Engineer: The target is a NIPSNAP family protein from Chloroflexota, possibly a single domain of it: MGGCGAARVTVRLDSAPPVWLYAPHRRQTKPDILGARPVIYDMRTYDIAVGQVPKYLEAVDKVGLKVREDHGIKLAGWYYTDIGTLNRVVHIWAYEDYAHYEKARAAFRSDPRWVNEYQPMTRGLILKQSTQMMNAAPFSPQP

The starting design is an antibody Fv: VH: EVKLHQSGAELVNPGASVKISCKAPGYTLTKLGSEWVKQRPGHGLEWIGEITGSFGSTNYNEKFKDKATFTADTSSNTAYMQLSSLTSDDSAVYYCAKFNYNYWGQGTTVTVSS VL: DIELTQSPSSMYASLGERVTITCKASQDVDGDLNWFQQKPGKSPKTLIYHSSILADGVPSRFSGSGSGQDYSLIISSLEFEDMGIYYCLQNWFVPLTFGGGTKLELK

Co-folded model of the target and the binder:
């Protein structure tokens, strides 16, 4: 509450209570403390072959987005670099929980459009990738 | 049961070329694509590359880009791999496949005479 | 190129045993990992694709799991017909690469 605008904020963590170990598959009885919903986010960061981001975007636009949407996966954001590390894409997908994540990923990855159209369109374009499973801060926009 | 049918065994001289065919009755190979795999005793399995799409986008393993050429004939629903400038290292069993559909050819043995 | 390290390179197991074969990728392949079985003198057969999806016609005693860099093939109750060599393949980065194989022998 105190509003000293120039002051450094020192964060002190209390001793670890048992409930701060929020495993992704554990339900919380009071979601208002840690957020309204246990929605999880899959952030995907790819380094794309030099000059090939437009080709990657085309595959996503024509095939990849629709396939994911049809399997209940919501786009939270999709971005590519303008300045800094070029030829990098970042895209974030929302899932209801880890059970949904596992089921939806199995479903869309076995979809014939993914297997026969999307994968061949994107093969060789992704040079490096990482993923991070995340929680939304209470103030984050919802998808 | 074998879902993809490959051309028969080849015995060839060094420096020659061979062309292996791969055909699937009832499966649209030239539309859905195929993978190509090399197997030698003691060397396991190696992915050579793939031909995809209706008119054949290709992805090659860099190791084989100067060795293998993929083509397809939509009128006969047949995919081809041509191996050129053959050496004894090219003696192997070669498979066409579509991994996710569990479609594999019976294999084509290529033997390059020493 | 992505290196896949299979463990063990060979093993013996009895009928009815639960068998686990592992495959470790040199970097995260996003679950795009396939498992194949090859019996002596035969073409390979796809067992699992995309780490956990059972290929058509494959018995339910086979299952796959894993994510990131670490993957497993599980045979819940080994049968005589399961003898052979098992290969993993990563399908995410070009070139696609196979593991070195795991030879599974009965007894």
């Amino acid at each position: 509450m105190g509003g000293c605008g120039a002051a450094r904020v020192t964060v002190r963590l209390d001793s670890a209570p048992p409930v701060w170990l929020y495993a992704p598959h554990r339900r919380q009885t009071k979601p208002d403390i840690l957020g309204a919903r246990p929605v999880i986010y899959d952030m995907r960061t790819y380094d794309i072959a030099v000059g090939q981001v437009p080709k990657y975007l085309e595959a996503v636009d024509k095939v990849g987005l629709k396939v994911r949407e049809d399997h209940g996966i919501k786009l939270a954001g999709w971005y590519y670099t303008d300045i800094g590390t070029l030829n990098r894409v970042v895209h974030i997908w929302a899932y209801e929980d880890y059970a949904h994540y596992e089921k939806a990923r199995a479903a869309f990855r076995s979809d014939p459009r993914w297997v026969n159209e999307y994968q061949p369109m994107t093969r060789g374009l992704i040079l490096k990738q990482s993923t991070q499973m995340m929680n939304a801060a209470p103030f984050s926009p919802q998808p | 049961e074998v879902k993809l049918h490959q051309s028969g065994a080849e015995l060839v001289n060094p420096g020659a070329s061979v062309k292996i065919s791969c055909k699937a009755p009832g499966y649209t190979l030239t539309k859905l694509g195929s993978e190509w795999v090399k197997q030698r005793p003691g060397h396991g399995l190696e992915w050579i590359g793939e031909i995809t799409g209706s008119f054949g986008s290709t992805n090659y393993n860099e190791k084989f880009k100067d060795k293998a050429t993929f083509t397809a004939d939509t009128s006969s629903n047949t995919a081809y791999m041509q191996l050129s400038s053959l050496t004894s290292d090219d003696s192997a069993v070669y498979y066409c496949a579509k991994f996710n559909y569990n479609y594999w050819g019976q294999g084509t043995t290529v033997t390059v005479s020493s | 190129d992505i290196e896949l390290t299979q463990s063990p390179s060979s093993m013996y197991a009895s009928l009815g045993e639960r068998v686990t074969i592992t495959c470790k990728a040199s970097q995260d392949v996003d679950g795009d990992l396939n498992w194949f079985q090859q019996k002596p003198g035969k073409s390979p057969k796809t067992l699992i694709y995309h780490s956990s999806i059972l290929a058509d016609g494959v018995p339910s005693r086979f299952s796959g799991s894993g994510s990131g860099q670490d993957y497993s093939l599980i045979i819940s109750s080994l049968e005589f017909e399961d003898m052979g060599i098992y290969y993993c393949l990563q399908n995410w980065f070009v070139p696609l690469t196979f593991g070195g194989g795991t030879k599974l022998e009965l007894k």

Where does it sit?

Analyst: Across a helical stretch of the target, from R105 to G124, and nearby strands carrying R44, Y46 and Q129. The heavy chain (HC) meets N116, P120 and R123, while the light chain (LC) reaches from the helices to the strands. Numbering is sequential along each chain. All structures and binding outcomes here are computed, not measured.

Engineer: The first step is LC D30->G, in CDR-L1. The aspartate forms salt bridges with target R44 and R105, has backbone hydrogen bonds with R105 and R109, and touches Q129. What happens?

Analyst: The change is predicted to destabilize the complex severely, and no reliable pose emerges. Glycine probably leaves that arginine cluster without a key countercharge.

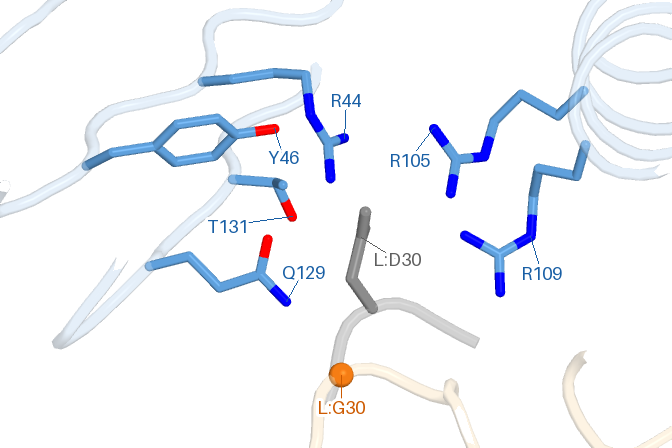
LC D30->G near target R44, R105 and R109, with the old side chain gray, the new one orange and target residues blue. Only one of the repeated predictions is pictured each time, with dashes for its possible hydrogen bonds; the text counts only contacts that most of the models share.

Engineer: What about LC I53->S in CDR-L2, where isoleucine rests against target A106?

Analyst: That is predicted to stabilize the complex, so it becomes the baseline. Serine only grazes target S110, and LC Y49 loses its contact there. A small polar residue may suit this edge, though the contacts don't explain the gain.

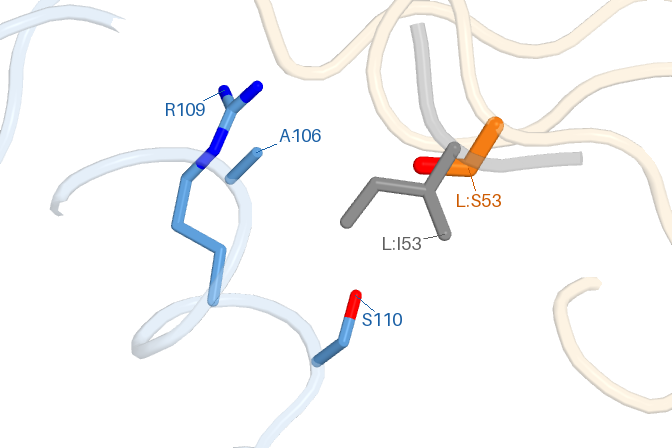
LC I53->S near target A106, R109 and S110.

Engineer: HC K31->G removes a CDR-H1 lysine that has no lasting contact with the target. Does it matter?

Analyst: It is predicted to stabilize the complex and joins the baseline. Glycine makes no contact either, but HC S54 gains hydrogen bonds to target E117, and HC N59 gains one to the P120 backbone. Contacts with target N116 and I126 drop away. The benefit looks indirect, perhaps from the loops settling differently.

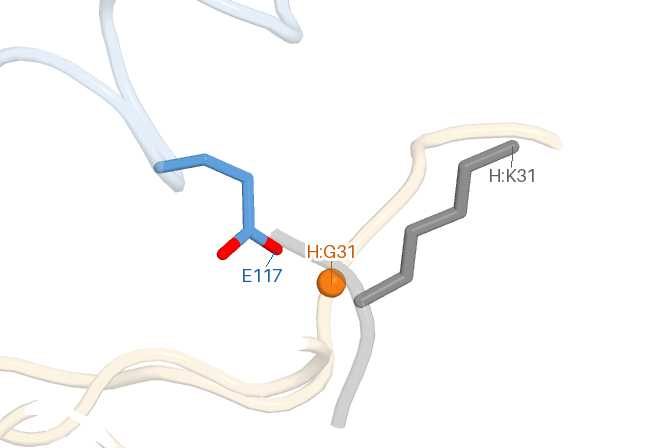
HC K31->G near target E117, with the old binder overlaid on the new pose.

Engineer: LC L96, in CDR-L3, lies against target R123. How does LC L96->F fare?

Analyst: A large destabilization is predicted. Phenylalanine still touches R123, but that arginine's salt bridge with HC E35 disappears, as do the HC S54 bonds to E117. The larger ring may disturb how R123 sits between the chains.

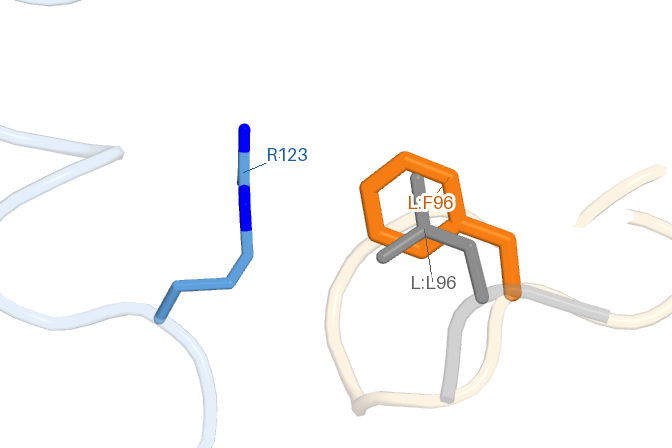
LC L96->F beside target R123.

Engineer: And HC S54->R, replacing the CDR-H2 serine that hydrogen-bonds to target E117?

Analyst: Predicted stability is about unchanged, so the baseline keeps serine. Arginine leans on E117 without forming a salt bridge. HC K98 gains a hydrogen bond to target N116 while HC Y101 leaves V115, so gains and losses may cancel.

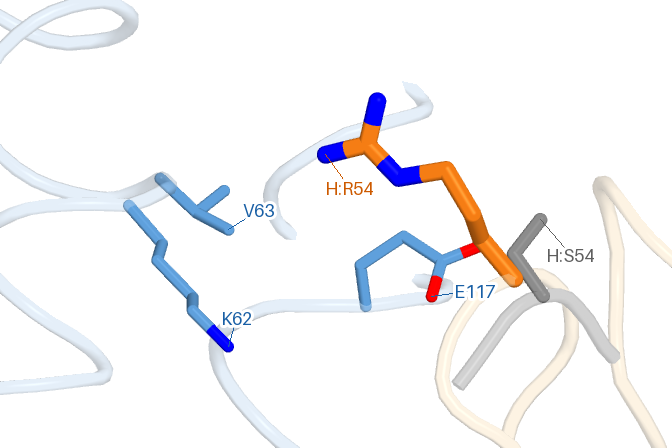
HC S54->R near target K62, V63 and E117, with the old binder overlaid on the new pose.

Engineer: HC F99, in CDR-H3, has no persistent target contact. What does HC F99->S do?

Analyst: It is predicted to destabilize the complex greatly. Serine doesn't engage the target either, yet HC S54 and N59 lose their hydrogen bonds to target E117 and P120. The ring plausibly supports the binding loops from within.

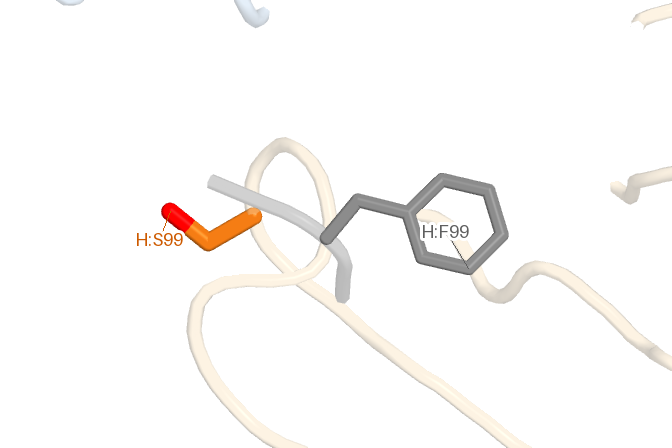
HC F99->S, with the old binder overlaid on the new pose and no target residue close enough to draw.

Engineer: This step pairs HC G53->I with HC Y101->L. The CDR-H2 glycine brushes target E117, and the CDR-H3 tyrosine contacts V115.

Analyst: Together they are predicted to destabilize the complex sharply, leaving the pose uncertain. Isoleucine could crowd its loop, or leucine could be a poor substitute for the ring. The two effects can't be separated.

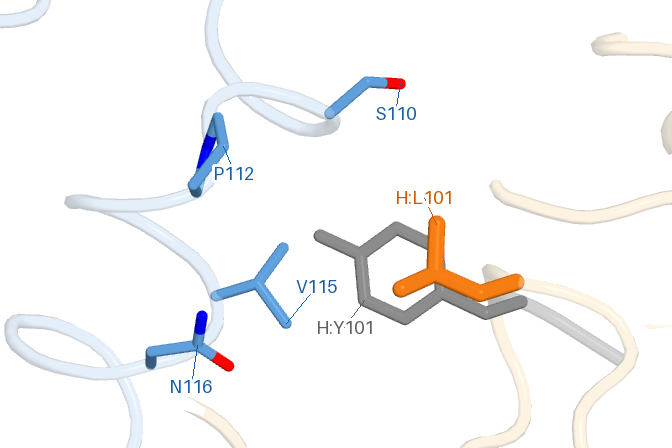
HC Y101->L near target P112, V115 and N116.

Engineer: What if LC D30->T comes with LC G31->D? D30 pairs with target R44 and R105, and G31 has a backbone hydrogen bond with R109.

Analyst: The prediction is strong destabilization, with no dependable pose. Moving the acid one position along evidently doesn't replace D30, though losing glycine's backbone freedom could also contribute.

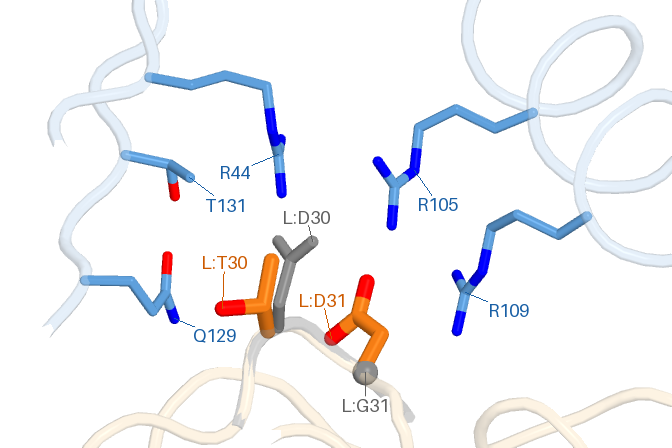
LC D30->T and G31->D near target R44, R105 and R109, with the variant overlaid on the earlier pose.

Engineer: HC E35->Y alters the CDR-H1 glutamate that forms a salt bridge with target R123. The result?

Analyst: The complex is predicted to be far less stable, and the binder can't be placed with confidence. Tyrosine removes a charge partner of R123 and adds bulk, either of which could hurt.

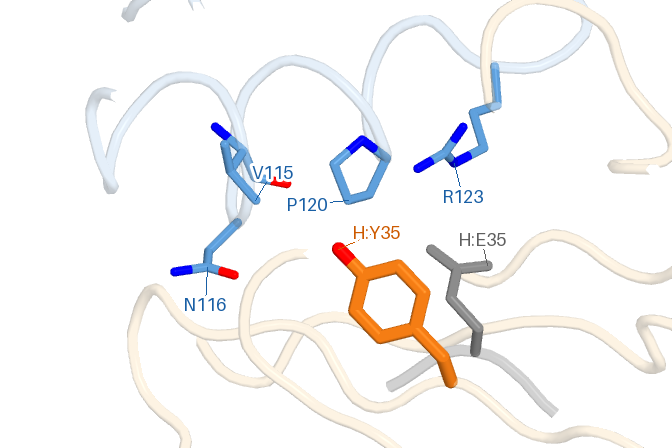
HC E35->Y near target N116, P120 and R123.

Engineer: How about LC D28->N with LC D30->G? D28 hydrogen-bonds to target Q129, and D30 bridges R44 and R105.

Analyst: This pair is predicted to destabilize the complex heavily, with no clear pose. D30->G did that alone in the starting design, so we learn little about asparagine at 28.

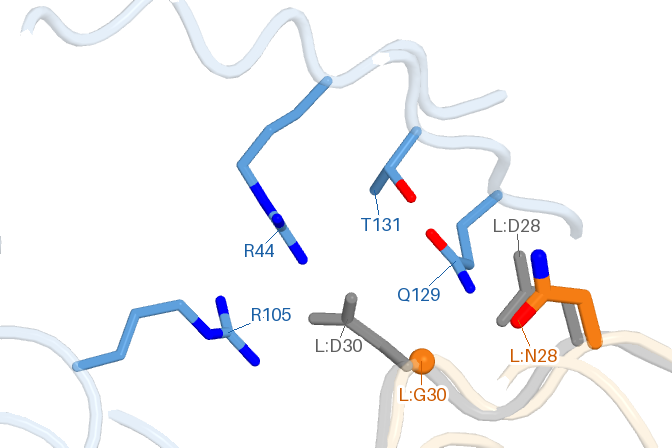
LC D28->N and D30->G near target R44, R105 and Q129, with the variant overlaid on the earlier pose.

Engineer: Take HC T52->A with HC N102->Q. The CDR-H2 threonine touches target P120, while the CDR-H3 asparagine has no regular contact.

Analyst: They are predicted to be roughly neutral and aren't kept. Alanine still meets P120, which suggests the hydroxyl is dispensable, and glutamine stays off the target. HC F55 and F99 gain nonpolar contacts, while LC N91 loses hydrogen bonds, perhaps an even trade.

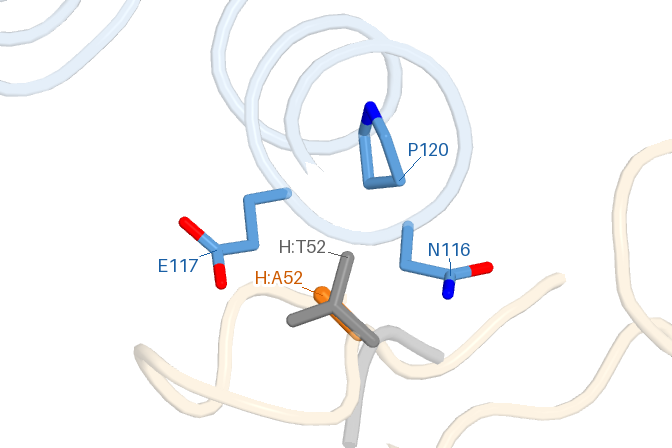
HC T52->A near target N116, E117 and P120.

Engineer: Now HC S54->R is combined with LC W92->F. The serine bonds to target E117, and the CDR-L3 tryptophan sits against Y46 and Q129.

Analyst: The pair is predicted to stabilize the complex, and both enter the baseline. Phenylalanine keeps Y46 and Q129 and adds I126, while R54 holds no consistent contact. HC K98 again bonds to target N116, and LC N91 loses one bond to R123. Since S54->R alone was neutral, the smaller ring's fit is the likelier cause, although the changes may cooperate.

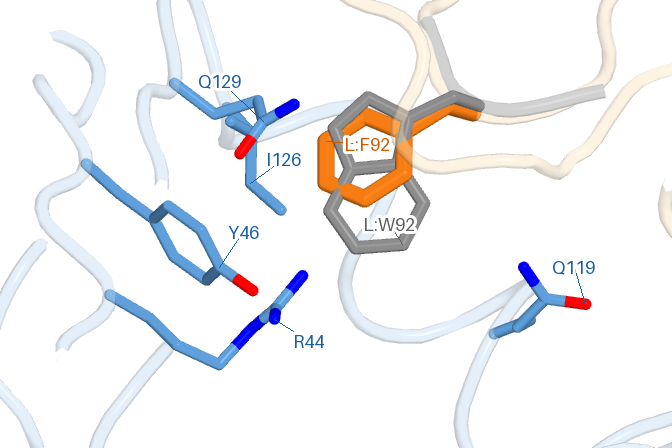
LC W92->F near target Y46, I126 and Q129.

Engineer: Next door, LC N91 has a backbone hydrogen bond with target R123. What comes of LC N91->Y?

Analyst: It is predicted to destabilize the complex by a wide margin. Tyrosine keeps that bond and contacts target Q119, and LC D30 gains a salt bridge with R109. But LC G31 loses its bond with R109, and LC F93 leaves Q129. The bulk may displace its neighbours, though the contacts hardly account for so large a loss.

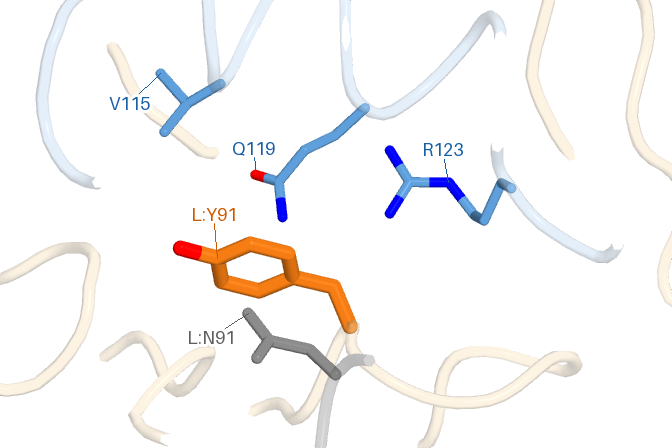
LC N91->Y near target V115, Q119 and R123.

Engineer: Does HC E35->Y behave differently on this baseline, where the glutamate still pairs with target R123?

Analyst: Again it is predicted to destabilize the complex severely. This time there is a pose, with tyrosine only skimming R123. That supports the idea that the lost salt bridge matters.

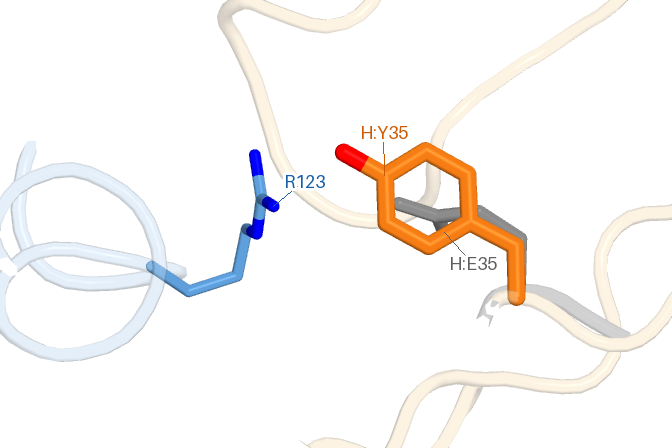
HC E35->Y beside target R123.

Engineer: LC F92->E puts an acid where the ring meets target Y46, I126 and Q129. What follows?

Analyst: A steep loss of stability is predicted, with no trustworthy pose. Despite the target's many arginines, this patch seems to need a hydrophobic surface, which glutamate can't supply.

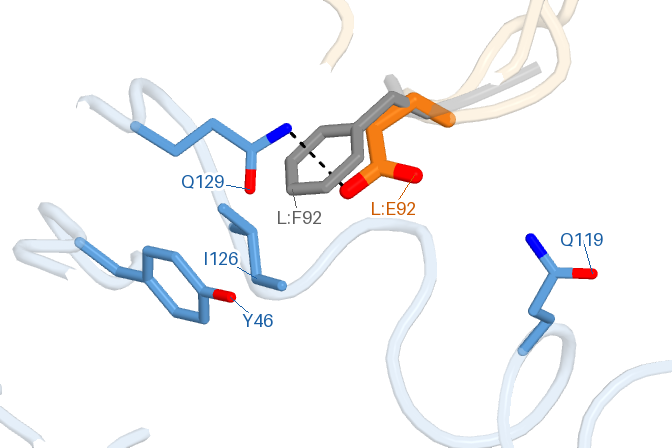
LC F92->E near target Y46, I126 and Q129.

Engineer: And LC D30->W, replacing the aspartate that pairs with target R44 and R105 and has backbone bonds with R105 and R109?

Analyst: That is predicted to destabilize the complex greatly. Tryptophan lies against target Q129, the salt bridges vanish, and the pose shifts, costing HC K98 and Y101 their bonds to N116. Small, polar and bulky replacements at 30 all lack the negative charge, which is probably their common problem.

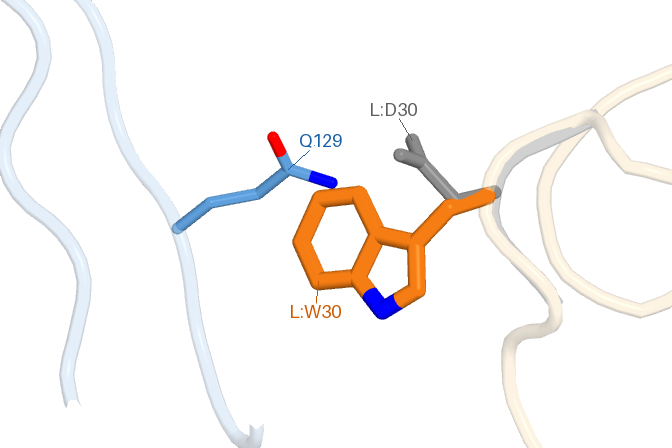
LC D30->W near target Q129, with the old binder overlaid on the new pose.

Engineer: Which design comes out best overall?

Analyst: The one carrying HC K31->G, HC S54->R, LC I53->S and LC W92->F. It is predicted to form a far more stable complex than the start, with a confidently modelled interface.

Its sequence is: VH: EVKLHQSGAELVNPGASVKISCKAPGYTLTGLGSEWVKQRPGHGLEWIGEITGRFGSTNYNEKFKDKATFTADTSSNTAYMQLSSLTSDDSAVYYCAKFNYNYWGQGTTVTVSS VL: DIELTQSPSSMYASLGERVTITCKASQDVDGDLNWFQQKPGKSPKTLIYHSSSLADGVPSRFSGSGSGQDYSLIISSLEFEDMGIYYCLQNFFVPLTFGGGTKLELK

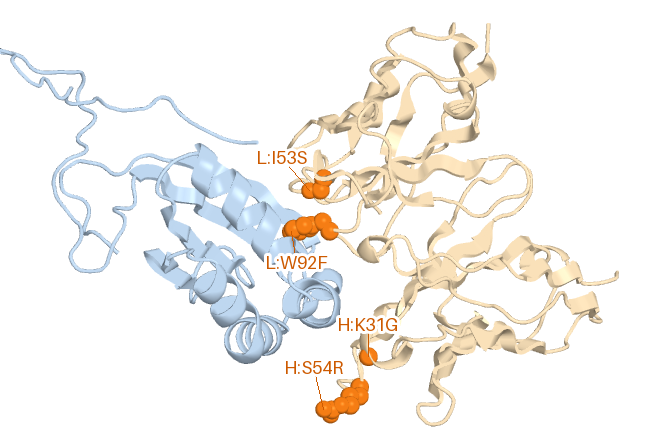
The whole final complex, with the target pale blue, the binder pale orange and the changed side chains as orange spheres.

Engineer: So what does this target want from a binder?

Analyst: The predictions favor acids placed precisely against its arginines: LC D30 for R44 and R105, LC D32 for R109, and HC E35 and E50 for R123. They favor an aromatic ring at LC 92 against target Y46, I126 and Q129, apparently phenylalanine over tryptophan. Hydrogen bonds from LC D28 to Q129 and from HC K98 and Y101 to N116 round out the modelled interface, though their individual worth is untested. Small residues suit HC 31 and LC 53, while HC 54 takes serine or arginine.

They disfavor removing the charge at LC 30 or HC 35, adding one at LC 92, and placing bulky rings at LC 91 or 96 near target R123. They also favor keeping HC F99, which seems to matter even without a steady target contact.